# An antibody Fv against a lactococcin 972 family bacteriocin

The starting design was an antibody Fv modelled against the strands and adjoining loops of a lactococcin 972 family bacteriocin from Micrococcales.

Target: MNIRRTVAGVILALSLASSGGAAAMAASIVPAEGGVWNYGVSAGVHLYSDYFNQNKCHGTSTQNDWGSSSSPNVAANSWANNSQPTTKFQNNRAYYRVC

Starting Fv: VH: QVQLVQSGAEVKKPGASVKVSCKASGYTFTDFYLNWMRQAPGQGLEWMGWIMPYLGETKYADKFQGRVTFTLDTSISTAYMELSRLRSDDTAVYYCARHNKKEYAFDYWGQGTLVTVSS VL: DVVMTQSPLSLPVTLGQPASISCRSSQSLDPFGDGSLLHWYLQKPGQSPQLLIYKASNRFSGVPDRFSGSGSGTDFTLKISRVEAEDVGVYYCMQNIQEPYTFGQGTKLEIK

All structures and binding outcomes here were predicted by computer rather than measured. Binder residues are marked HC (heavy chain) or LC (light chain) and numbered sequentially along each chain; unmarked residues belong to the target.

HC Tyr33, Met52, Tyr54 and Lys101 gathered around the target's Trp66, while the second HC loop also reached Val45, His46, Pro85 and Thr87. LC Phe32 lay across the strands near Ser61 and Tyr95, and LC Ile97 met Ser70. This design was the first lead, and each candidate was compared with the current lead.

## The heavy-chain loops and the strand at Ser70

The first candidate carried HC Asp31Arg, at a position that only grazed Trp66. Predicted binding was sharply reduced, and no reliable pose emerged. So slight a contact does not explain the loss, though reversing the charge may have mattered.

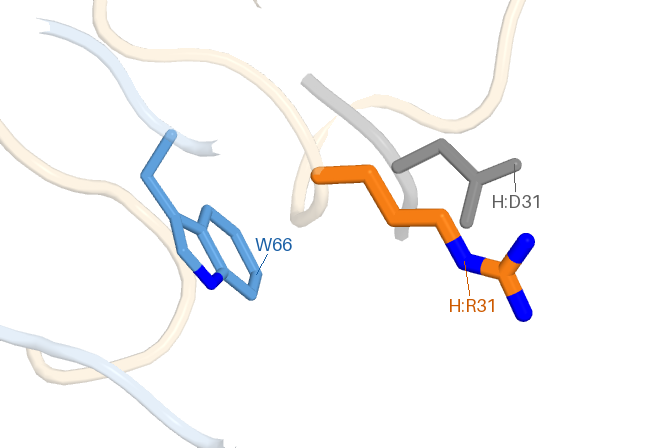
HC Asp31Arg beside Trp66, with the old side chain in gray, the new one in orange and the target in blue. Throughout, dashed lines are the polar contacts of just the one model drawn; the discussion ignores those that don't recur across predictions.

Next came HC Leu55Thr, Glu57Ala and Tyr104Phe. The leucine had touched Val45 and Thr87, the glutamate had hydrogen-bonded to His46 and touched Pro85, and the tyrosine had hydrogen-bonded to Gln63 while resting on Gly67. The candidate underperformed badly in silico and could not be placed with confidence. Removing polar groups and nonpolar bulk together may have been too much.

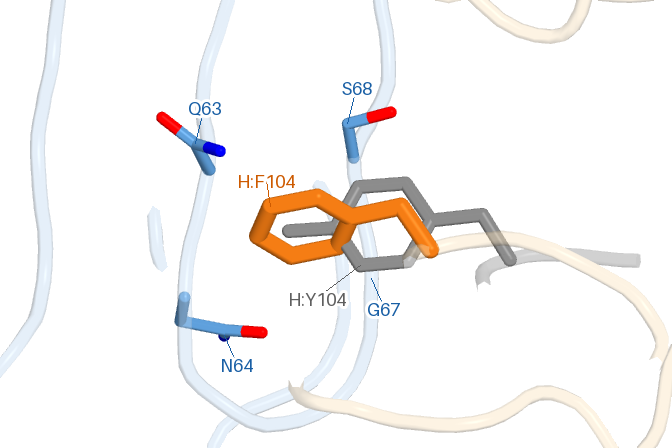
HC Tyr104Phe with Gln63, Asn64, Gly67 and Ser68.

HC Glu57Gln altered the partner of His46, and was paired with LC Ile97Leu, where the isoleucine had bonded backbone to backbone with Ser70. Predicted binding fell steeply, leaving no dependable pose. Glutamine keeps glutamate's shape without its charge, which His46 might favor.

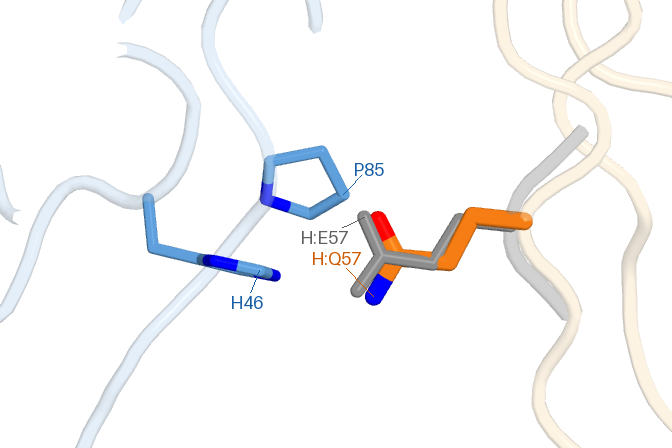
HC Glu57Gln, laid onto the earlier pose, with His46 and Pro85.

Another candidate combined HC Glu57Thr, again opposite His46, with HC Lys101Trp, where the lysine had leaned on Trp66. It too fell far short in silico, without a settled pose. Threonine may not have reached His46, and tryptophan may have crowded the target loop.

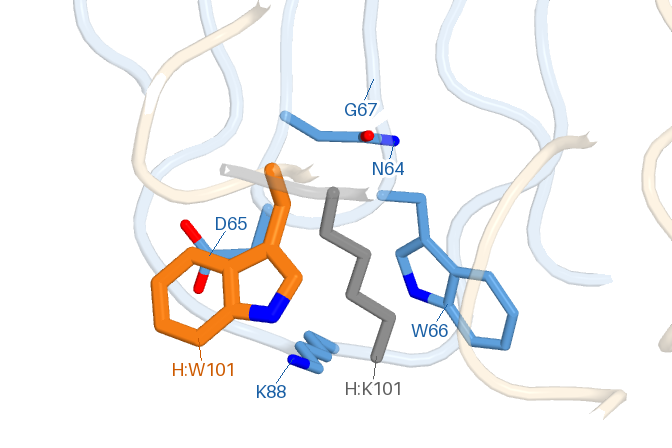
HC Lys101Trp with Asn64, Asp65, Trp66, Gly67 and Lys88.

LC Ile97Leu, at the Ser70 contact, was then tried alone. Predicted binding improved, and this became the current lead. Leucine kept the backbone bond and the packing against Ser70, while HC Tyr104 lost its bond to Gln63, so the contacts do not explain the gain. The result did point to HC Glu57Gln as the damaging half of the earlier pair.

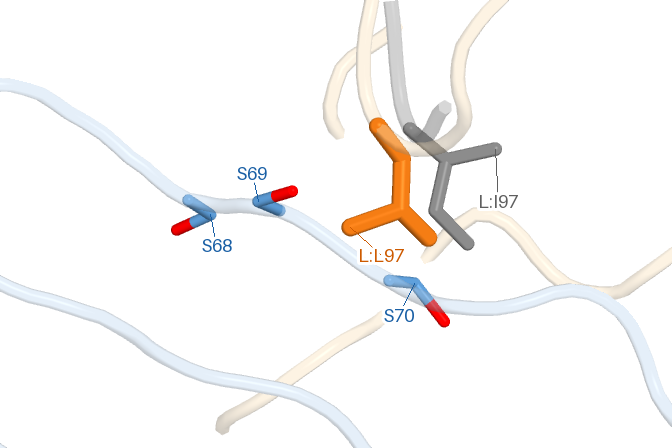
LC Ile97Leu with Ser68, Ser69 and Ser70.

## The face around Ser61, Tyr95 and Gly67

HC His99Tyr, LC Pro31Phe and LC Phe32Tyr came together. Neither the histidine nor the proline had held a steady contact, whereas the phenylalanine had covered Ser61, Thr62, Gln63, Ser68 and Tyr95. The candidate underperformed in silico. HC Tyr99 reached Gly67, LC Phe31 met Tyr95, and LC Tyr32 hydrogen-bonded to Ser61 and Arg97. However, the pose shifted, parting LC Leu97's backbone from Ser70 and HC Leu55 from Val45, which may have outweighed the gains.

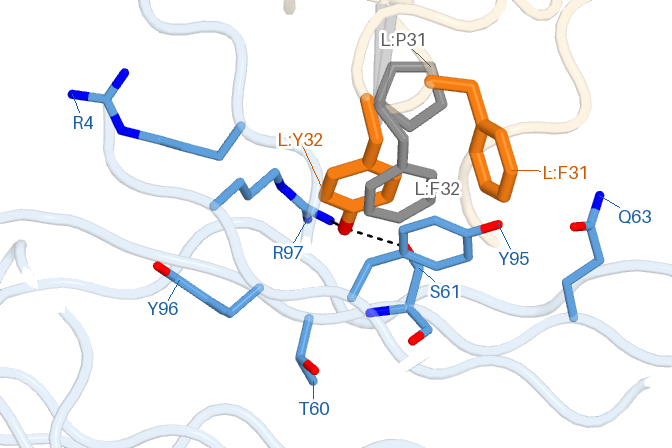
LC Phe32Tyr and Pro31Phe, with the old binder laid onto the new pose, near Ser61, Gln63, Tyr95 and Arg97.

The next candidate repeated LC Pro31Phe and Phe32Tyr, replacing the idle proline and the ring over Ser61, and added LC Leu97Ile at Ser70. It outperformed the current lead in silico and replaced it. LC Phe31 took over much of the old ring's footprint, touching Ser61, Gln63, Ser68 and Tyr95. LC Tyr32 lay against Tyr95 and hydrogen-bonded to Ser61 and Arg97, and the restored LC Ile97 bonded to Ser70 through its backbone. Adjacent rings probably suited this face, provided the surrounding contacts held.

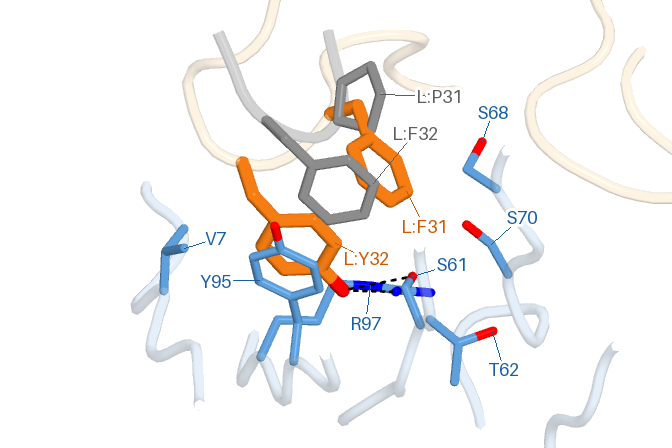
LC Phe32Tyr and Pro31Phe with Ser61, Ser68, Tyr95 and Arg97.

LC Phe31His changed that new ring, alongside HC Phe32Tyr, which sat at the fringe of Trp66, and LC Gln98Gly, where the glutamine had touched Ser70 and Pro72. Predicted binding was greatly reduced, with no trustworthy pose. A smaller, more polar ring and a flexible glycine could each have loosened the packing.

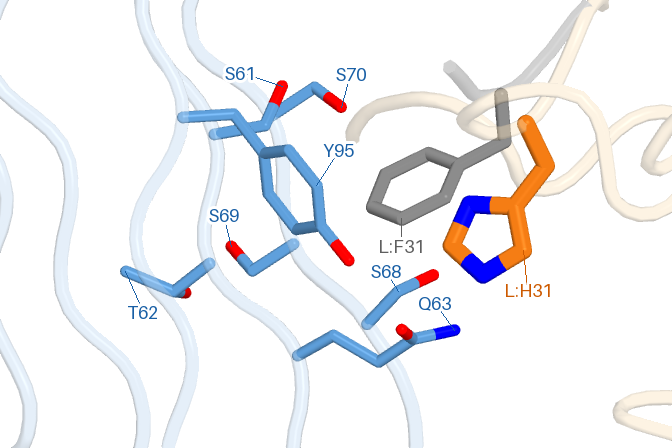
LC Phe31His, laid onto the earlier pose, with Ser61, Gln63, Ser68 and Tyr95.

HC His99Tyr and LC Gly33Asp both replaced residues with no lasting target contact. Predicted binding improved, and both swaps entered the current lead. The tyrosine rested on Gly67 and the aspartate formed a salt bridge with Arg4, although HC Glu57 drew away from Pro85. Either addition may have helped. HC Tyr99 had also appeared in a losing candidate, so its own contribution remained uncertain.

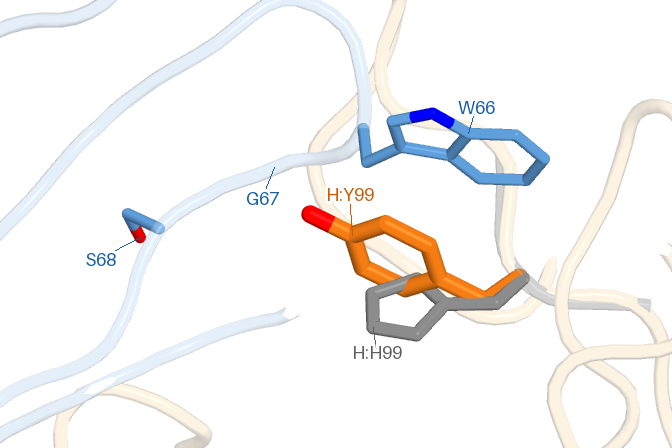
HC His99Tyr with Trp66, Gly67 and Ser68.

## The Trp66 loop and the Arg97 strand

HC Tyr33Phe and Tyr54Thr changed tyrosines that flanked Trp66, the latter also touching Thr87. In silico, the pair underperformed by a wide margin. HC Phe33 touched Trp66 and Pro85, but HC Thr54 kept only Thr87, and HC Lys101 lost Trp66. A looser enclosure of the tryptophan was a plausible cause.

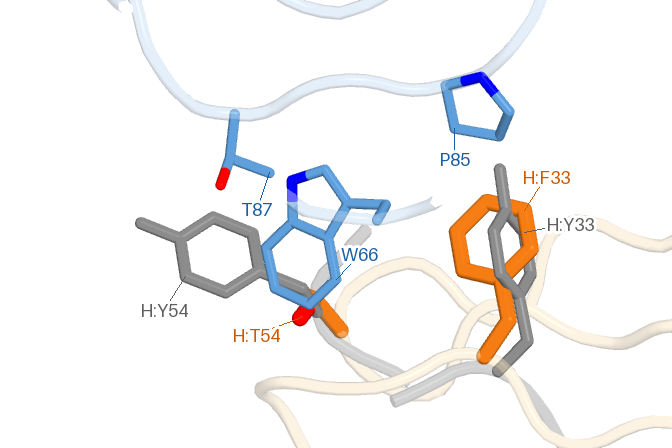
HC Tyr33Phe and Tyr54Thr with Trp66, Pro85 and Thr87.

LC Tyr32Asp was tried alone, replacing a ring that touched Thr6 and Tyr95 and hydrogen-bonded to Ser61 and Arg97. Predicted binding dropped sharply, and no reliable pose remained. Aspartate can pair with arginine, but here its charge apparently could not replace the ring's reach and surface.

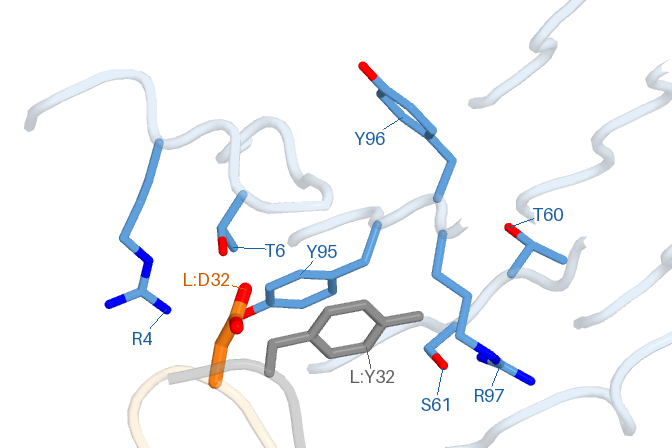
LC Tyr32Asp, laid onto the earlier pose, with Thr6, Ser61, Tyr95 and Arg97.

LC Tyr32Met replaced the same ring, together with HC Asp31Met at the edge of Trp66 and HC Glu57Thr at the His46 bond. The result was a large loss of predicted binding and no convincing placement. Methionine offers neither a flat ring nor a hydroxyl, though losing the glutamate may have mattered as much.

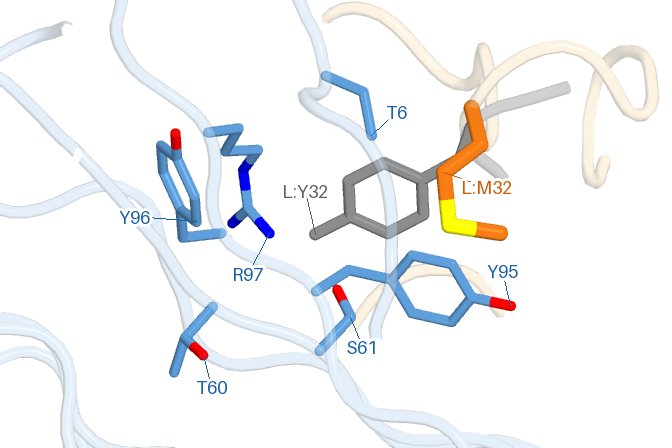
LC Tyr32Met with Thr6, Ser61, Tyr95 and Arg97.

HC Met52His, HC Tyr99Met and LC Asp34Glu followed. The methionine had touched Trp66 and Pro85, the tyrosine had rested on Gly67, and the aspartate had formed a salt bridge with Arg4 and a hydrogen bond to Gln63. This candidate strongly underperformed in silico. HC His52 kept the same neighbors, HC Met99 found no steady partner, and LC Glu34 turned to Arg93 and Tyr95. HC Lys101 also lost Trp66, and HC Tyr104 its bond to Gln63. The longer acid may have disrupted the polar network despite keeping its charge, but no swap was isolated.

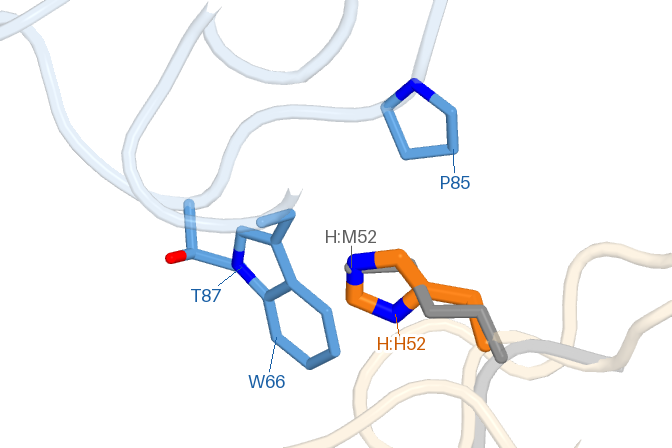
HC Met52His with Trp66, Pro85 and Thr87.

Another candidate joined HC Tyr33Ile at Trp66, HC Leu55Ser at Val45 and Thr87, and LC Tyr32Phe at Ser61 and Arg97. Predicted binding was much reduced. HC Ile33 still touched Trp66, but HC Lys101 no longer did, and HC Ser55 lost steady contact. LC Phe32 lay against Val7, Ser61 and Tyr95 without hydrogen bonds. Losses on both chains probably added up.

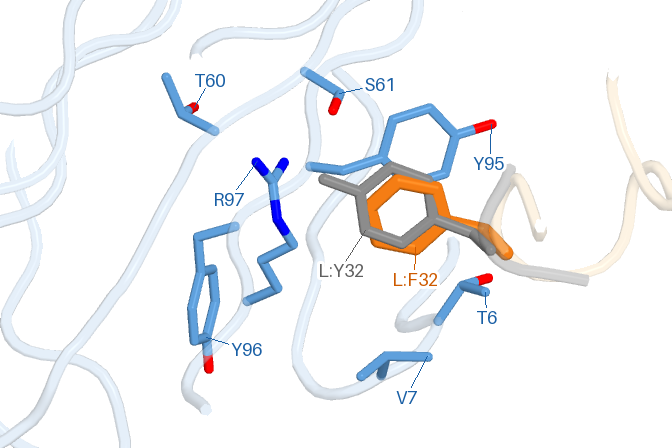
LC Tyr32Phe with Val7, Ser61, Tyr95 and Arg97.

HC Tyr33Val, HC Tyr104His and LC Tyr32His replaced the tyrosines that had met, respectively, Trp66, the patch of Gln63, Gly67 and Ser68, and the Ser61 and Arg97 pair. The candidate fell well below the current lead in silico. HC Val33 still touched Trp66, and HC His104 touched Gln63 without bonding to it. LC His32 hydrogen-bonded to Ser61 but not Arg97. HC Glu57 also left His46 and HC Lys101 left Trp66, suggesting that the smaller side chains disturbed the wider fit.

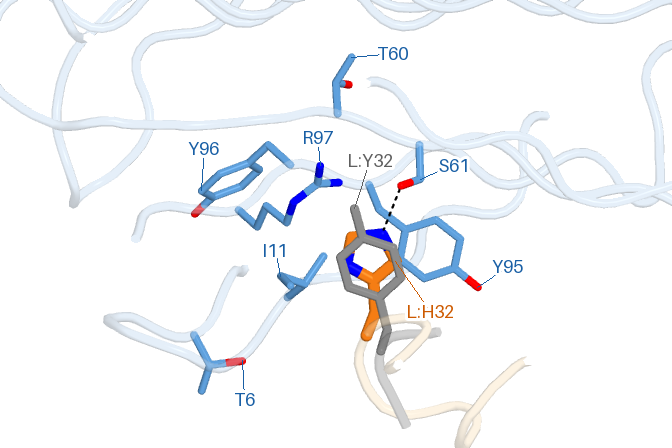
LC Tyr32His with Thr6, Ser61, Tyr95 and Arg97.

## The whole interface

The best design carried HC His99Tyr and LC Pro31Phe, Phe32Tyr and Gly33Asp. It far outperformed the start in silico, with a confidently predicted interface.

Final Fv: VH: QVQLVQSGAEVKKPGASVKVSCKASGYTFTDFYLNWMRQAPGQGLEWMGWIMPYLGETKYADKFQGRVTFTLDTSISTAYMELSRLRSDDTAVYYCARYNKKEYAFDYWGQGTLVTVSS VL: DVVMTQSPLSLPVTLGQPASISCRSSQSLDFYDDGSLLHWYLQKPGQSPQLLIYKASNRFSGVPDRFSGSGSGTDFTLKISRVEAEDVGVYYCMQNIQEPYTFGQGTKLEIK

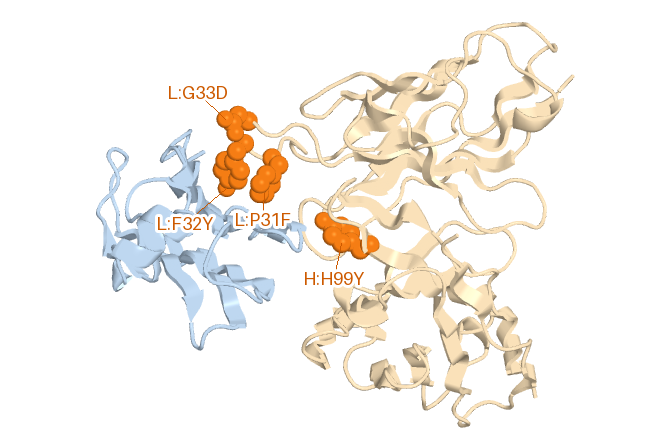
The final complex, with the target in pale blue, the binder in pale orange and side chains that differ from the start as orange spheres.

The predictions favored aromatic cover over Ser61 and Tyr95, from phenylalanine at LC 31 and tyrosine at LC 32, whose hydroxyl could reach Ser61 and Arg97. They also favored bulky residues around Trp66 (HC Tyr33, Met52, Tyr54 and Lys101), nonpolar HC Leu55 beside Val45, and HC Tyr99 and Tyr104 over Gly67. The preferred polar contacts were HC Glu57 with His46, aspartates at LC 33 and 34 with Arg4, and the LC 97 backbone with Ser70.

The clearest swaps to avoid were HC Asp31Arg, HC Glu57Gln and LC Tyr32Asp. Shrinking the interface's rings or nonpolar side chains was also disfavored in the predictions, though most of that evidence came from swaps made in combination.